# Minibinder design against a phytanoyl-CoA dioxygenase family protein

The target is a phytanoyl-CoA dioxygenase family protein from a Pseudomonadales bacterium.

Target sequence: MPGDNAERRDWHVDLPRLPSNCLVGIQVFTFLSDVVPGGGGTLVVAGSHRLLNNGSRVRSRNIKNRLRRLPYFRELMSRESVDRERFLTEPGTAQDPDEGDVSLQVVELCGQPGDVYLTDMRLLHTLAPNATNEPRVMLTHRFVIEEFAHALWDE

Starting binder sequence: MSVEDVKKILRVIVKRLEKGPGEYMAALAEAIKELIKELDEDVEELLATYTIRFSDGRTKKLYVILPVK

The predicted pose of the binder on its target:
Amino acid sequence: MPGDNAERRDWHVDLPRLPSNCLVGIQVFTFLSDVVPGGGGTLVVAGSHRLLNNGSRVRSRNIKNRLRRLPYFRELMSRESVDRERFLTEPGTAQDPDEGDVSLQVVELCGQPGDVYLTDMRLLHTLAPNATNEPRVMLTHRFVIEEFAHALWDE
Amino acid sequence: MSVEDVKKILRVIVKRLEKGPGEYMAALAEAIKELIKELDEDVEELLATYTIRFSDGRTKKLYVILPVK
């Protein structure tokens, strides 16, 4: 519905556990309606997988606490309105003990009916606020490497 | 992880689309094949846009956000 507020953004990864440093699958977004900037498209953080994919079992519900220790994500995940233009136009960095300086960029998924996004399933993402009166309608599909298919289920 | 792992998943997507009905799925499959040709061993992250082309001249966009490493 249009007008959905953003008082509580739920940044997440769709996997309950992230395996160490490997591609698990590709998520496909297709648009059934026009989604303009500010129209409620999904926000993804390109590069974020490097901060989440650094060892054995990482539970997605703990991801927000880990990331909030980093200034970039502390601001990005704030309950206050995020400065969308700065995050959407300027790359950032975060320091990881294992990966070093990790480059980060927020991307808003915008498009017309029939446009497609192919995204890495490891990327941190959230639903963006819809500042328009038009509904956002998108379809998603996931293509998962078979040996990781059970990772989509709890424990 | 490697570029070849990304290509394997993309080829599965192409095969599934080619089995589907209609021109849209075929056109999307062709755009993804073009994407596969551009992936090489040195790619660390692919942020790209490809064109989905229909026989009547209409086009749609294929946006790609695939961190390969």

All structures and binding outcomes here are computed predictions, not measurements.

Design 1. The starting binder, the first parent, receives K61N. In its second strand, K61 packs against target D115 and makes backbone hydrogen bonds to D115 and V116. The variant's predicted affinity for the target increases. N61 keeps both bonds and gives up the packing, so the backbone seems to matter more than the lysine, though the contacts do not explain the gain. This design becomes the parent.

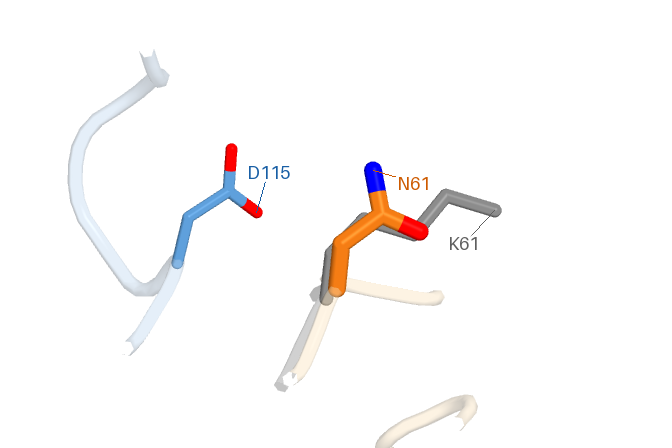
K61N beside target D115, with the old side chain in gray, the new one in orange and target residues in blue. The close-ups each come from a single predicted structure, whose polar contacts are dashed; the description keeps to bonds found in a majority of the models.

Design 2. D5M and L10S both alter the first helix, where D5 grazes target L23 and L10 rests on target I26. The pair is a large loss for predicted binding. No reliable pose emerges. Serine may leave a hydrophobic contact unfilled, but the two replacements cannot be separated. The parent stays.

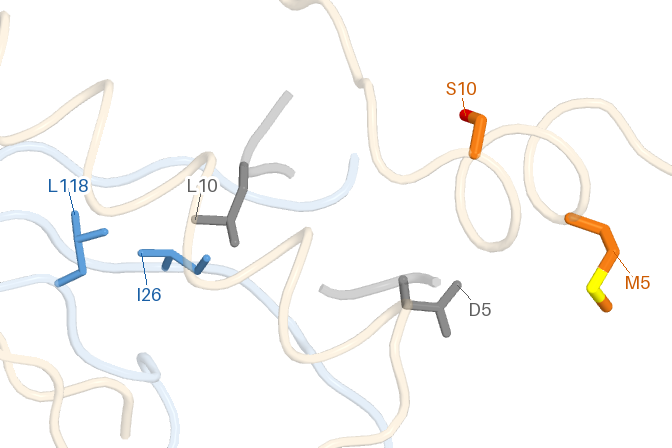
L10S and D5M overlaid on the parent's pose, near target I26 and L118.

Design 3. D5N removes the charge from the aspartate that brushes target L23. It counts as neutral for predicted binding. N5 packs against target I145, while binder P67 gains a backbone hydrogen bond to target R122 and binder M1 loses contact with that arginine. This peripheral position apparently does not need its charge. The parent is retained.

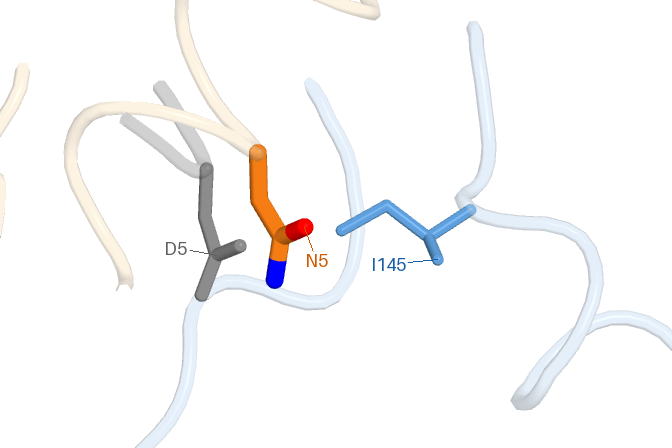
D5N next to target I145.

Design 4. I52S changes a first-strand residue that only just reaches target G114 and V116. With this replacement, engagement with the target is predicted to be severely impaired. The variant has no dependable pose. So light a contact hardly explains this, and I52 may instead support the binder's own packing. The replacement is dropped.

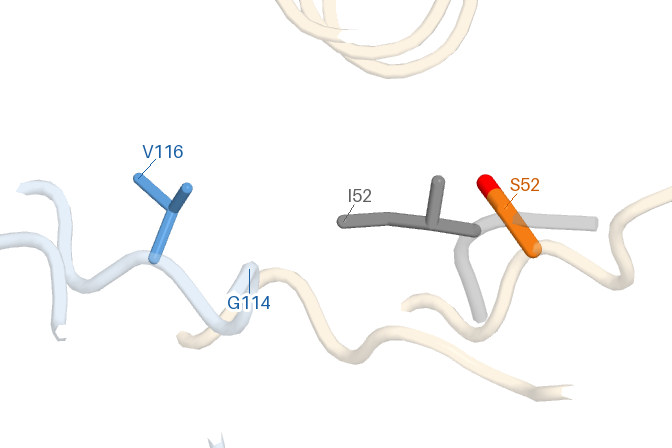
I52S with target G114 and V116.

Design 5. P67I replaces the second-strand proline that lies against target H49 and D120. The modelled complex becomes less stable. I67 touches target G47, H49 and R50 and makes a backbone hydrogen bond to R122, but the D120 contact goes, as does binder M1's contact with R122. The branched side chain may fit poorly, settling toward R50 and away from D120. The parent stays.

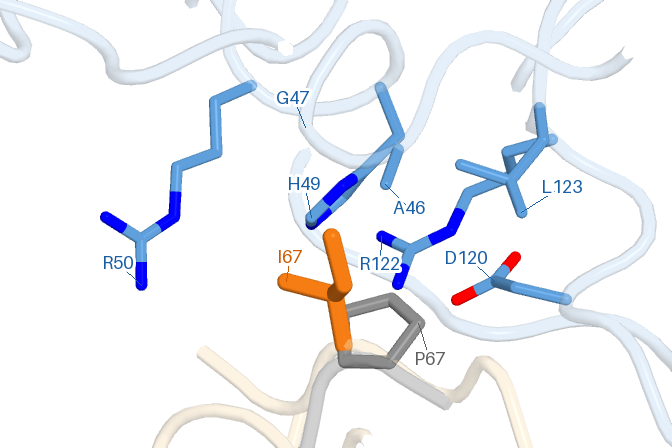
P67I among target G47, H49, R50, D120 and R122.

Design 6. Y24V alters the second helix, where Y24 packs on target G114 and hydrogen-bonds to its backbone. Predicted affinity falls sharply. The binder is no longer placed with confidence. Valine has neither the reach nor the hydroxyl of tyrosine, so it probably forfeits both interactions. Y24 is kept.

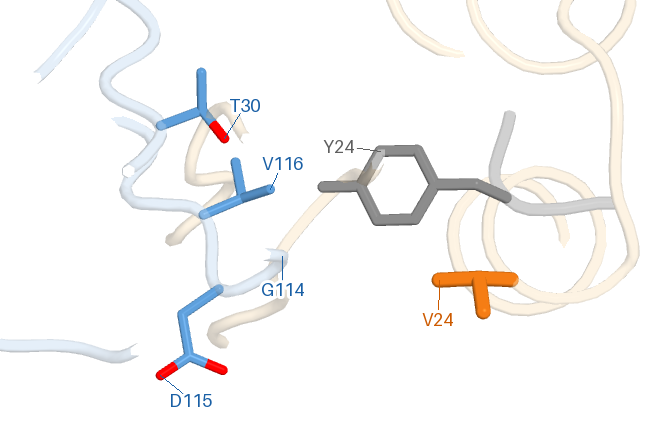
Y24V overlaid on the parent's pose, near target T30, G114, D115 and V116.

Design 7. L62I and Y63R change neighbors in the second strand. L62 packs on target V116 and L118, while Y63 lies against target D115 and Y117 and pairs its backbone with V116 and L118. Together they are a major loss for modelled binding. No trustworthy pose results. Branching near the backbone at 62 or a flexible, charged side chain at 63 could disturb the strand pairing. Neither is carried forward.

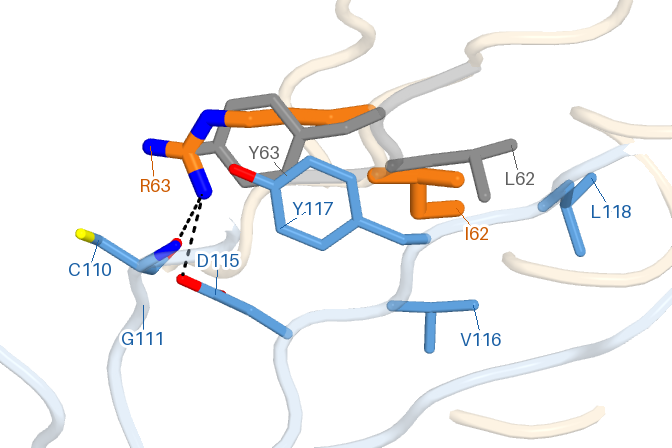
Y63R and L62I beside target D115, V116, Y117 and L118.

Design 8. I9M replaces a first-helix residue that contacts target L23, G25, I26 and I145. The prediction rates it neutral for binding. M9 keeps all but G25 and adds target F143 and V144, and binder K69 gains a backbone hydrogen bond to target H49. Flexible methionine seems to cover this hydrophobic patch about as well as isoleucine. The parent is unchanged.

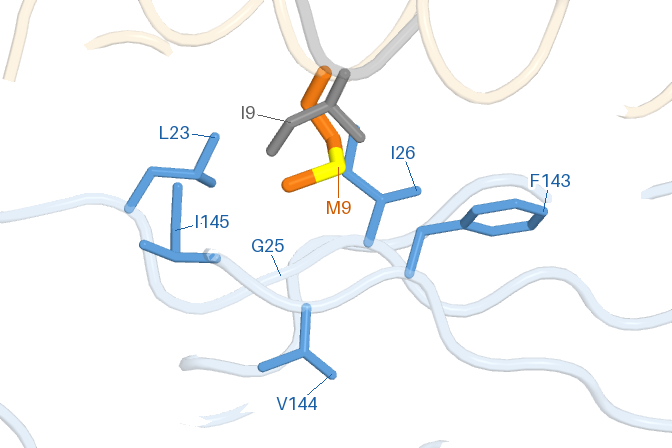
I9M against target L23, G25, I26, F143, V144 and I145.

Design 9. L10Y is combined with N61G. L10 packs on target I26, and N61 makes backbone hydrogen bonds to target D115 and V116. With both replacements, the binder is expected to engage the target far less well. Its pose is uncertain. Tyrosine may fit badly at a leucine site, or glycine may loosen the strand. Both are discarded.

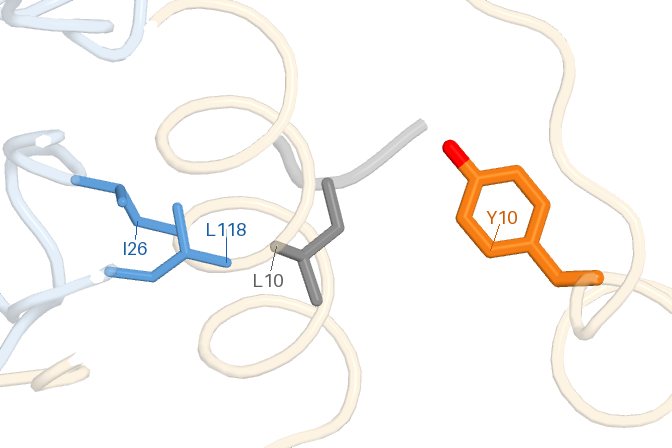
L10Y overlaid on the parent's pose, near target I26 and L118.

Design 10. I52V trims one carbon from the isoleucine that skims target G114 and V116. The complex is predicted to be much less stable. V52 makes no consistent target contact, and binder M1 loses target R122. Since serine and valine both fare badly, the full bulk of isoleucine may be needed to brace the binder, which the interface contacts cannot confirm. I52 stays.

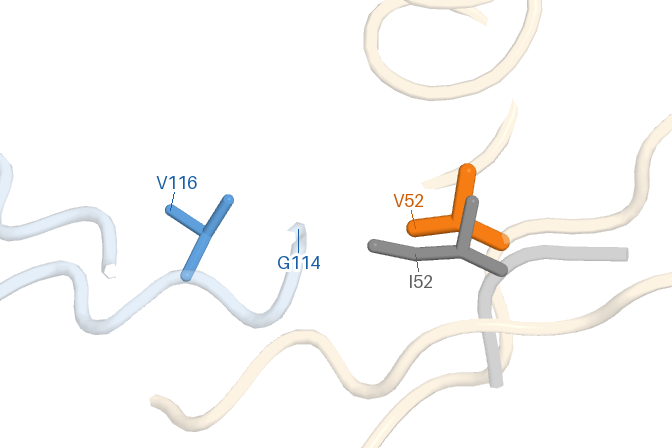
I52V with target G114 and V116.

Design 11. I9L and L62V are both conservative replacements. I9 sits on target L23, G25, I26 and I145, and L62 on target V116 and L118. Computed affinity drops steeply. There is no credible pose. The tolerance of methionine at 9 casts some suspicion on the shorter valine at 62, but neither replacement is tested alone. The parent is retained.

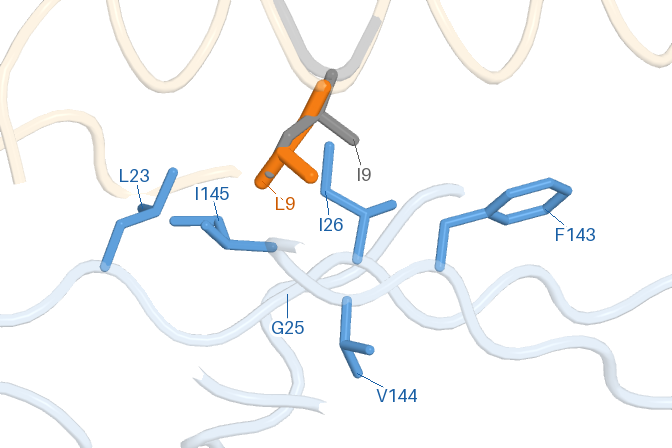
I9L near target L23, G25, I26, F143 and I145.

Design 12. I13T puts a smaller, more polar residue in the first helix, where I13 packs on target I26 and F143. It is a large loss for predicted binding. T13 still touches both, but binder L10 and L66 lose their contacts with target I26. Isoleucine probably holds together a hydrophobic cluster that threonine cannot sustain. The replacement is dropped.

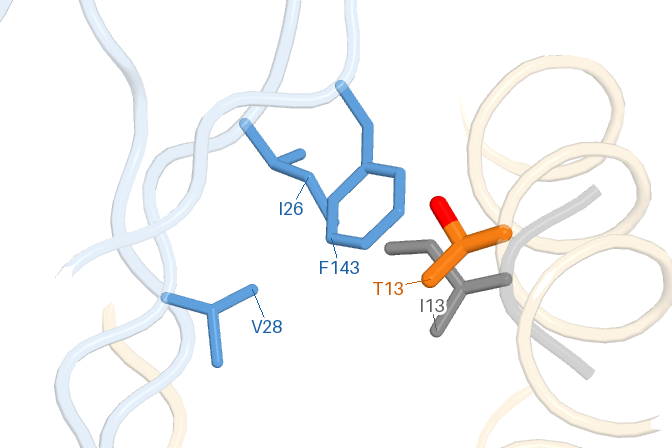
I13T facing target I26, V28 and F143.

Design 13. I32L reshapes a second-helix side chain that rests on target L118. The prediction counts it as a setback for binding. L32 only grazes L118. Binder D5 gains contact with target I145, while binder I13 loses target I26 and binder M1 loses target R122. The two side chains are the same size, so shape is the likely cause. I32 is kept.

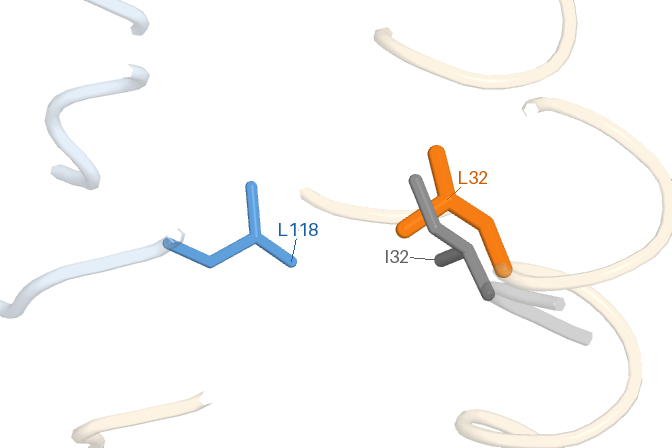
I32L beside target L118.

Design 14. I9E and L10I change adjacent first-helix residues. I9 covers target L23, G25, I26 and I145, and L10 also meets I26. With this pair, engagement is expected to be greatly weakened. No convincing pose is found. Burying glutamate against a hydrophobic patch is a plausible cause, although L10I may contribute. The parent stays.

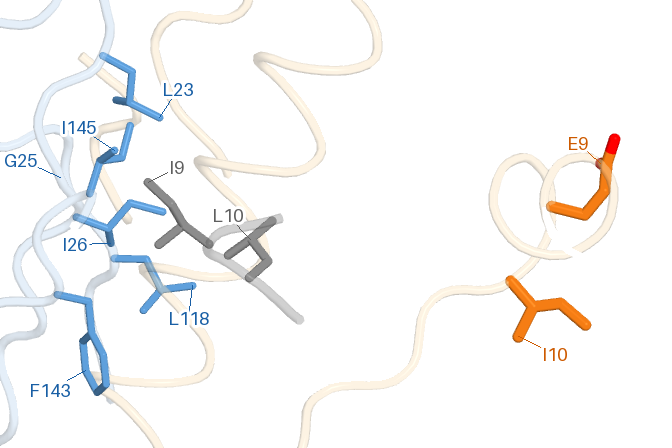
I9E and L10I overlaid on the parent's pose, near target L23, I26, F143 and I145.

Design 15. P67F places an aromatic ring where proline packs against target H49 and D120. The predicted complex is more stable. F67 keeps both contacts, adds target A46 and L123, and makes backbone hydrogen bonds to D120 and R122. Binder K69 gains a backbone hydrogen bond to target H49, while binder M1 loses R122. Unlike isoleucine, the flat ring seems to fill this site while holding the strand against D120. This design becomes the parent.

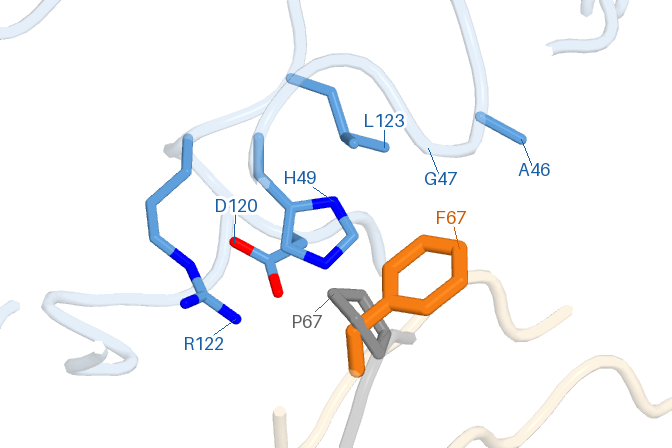
P67F among target A46, H49, D120, R122 and L123.

Design 16. L62Y and L66P both alter the second strand. L62 contacts target V116 and L118, and L66 contacts target I26, T119 and D120. Modelled affinity decreases markedly. The variant lacks a reliable pose. Proline could distort the strand and tyrosine could crowd the space beside V116, and their effects cannot be told apart. Neither is kept.

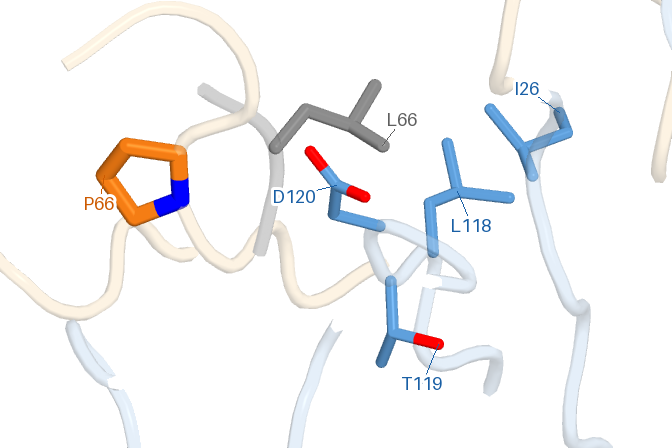
L66P near target I26, L118, T119 and D120.

Design 17. D5N is paired with Y63H. In this parent, D5 lies near the like-charged target E147, while Y63 packs on target D115 and Y117 and pairs its backbone with V116 and L118. The combination is a gain for predicted binding. N5 has no persistent target contact. H63 keeps the backbone bonds and the packing on Y117 but leaves D115, and binder I65 loses target T119. Relief of charge repulsion may help, as may the smaller ring. D5N was neutral in an earlier parent and Y63H is never tested alone, so neither can take the credit. Both are carried forward.

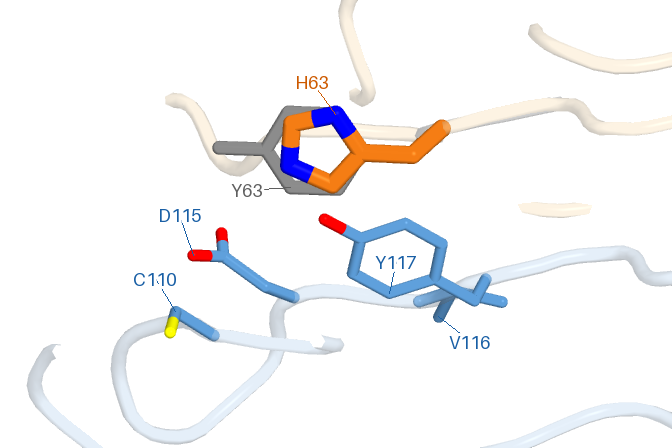
Y63H beside target C110, D115, V116 and Y117.

The best design overall is design 17, which carries D5N, K61N, Y63H and P67F. Its interface is modelled with confidence, and it is predicted to bind far better than the starting binder.

Final binder sequence: MSVENVKKILRVIVKRLEKGPGEYMAALAEAIKELIKELDEDVEELLATYTIRFSDGRTKNLHVILFVK

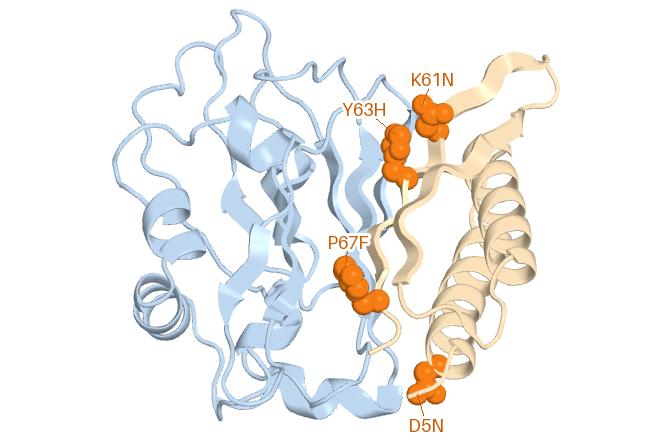
The final complex, with the target in pale blue, the binder in pale orange and the side chains that differ from the start as orange spheres.

The predictions favor a binder whose second strand pairs with the target from D115 to D120, through the backbones of binder residues 61, 63 and 65. Asparagine suits position 61, and histidine at 63 is favored in combination with neutral asparagine at 5. At the strand's end, phenylalanine at 67 is preferred to proline or isoleucine for the site around target A46, H49, D120 and L123.

Beside the strand, the models favor closely fitted hydrophobic side chains. Binder I9, L10, I13 and L66 surround target I26, with methionine also accepted at 9, while binder L28, I32 and L62 cover target V116 and L118. Binder Y24 supplies a ring and a hydrogen bond at target G114, and at the rim binder K8 forms a salt bridge with target E147.

The predictions argue against shrinking I13, Y24 or I52, and even against leucine at 32. Replacements at 10 and 62, glutamate at 9, glycine at 61, arginine at 63 and proline at 66 appear only in pairs that fare badly, so they call for caution without being individually ruled out.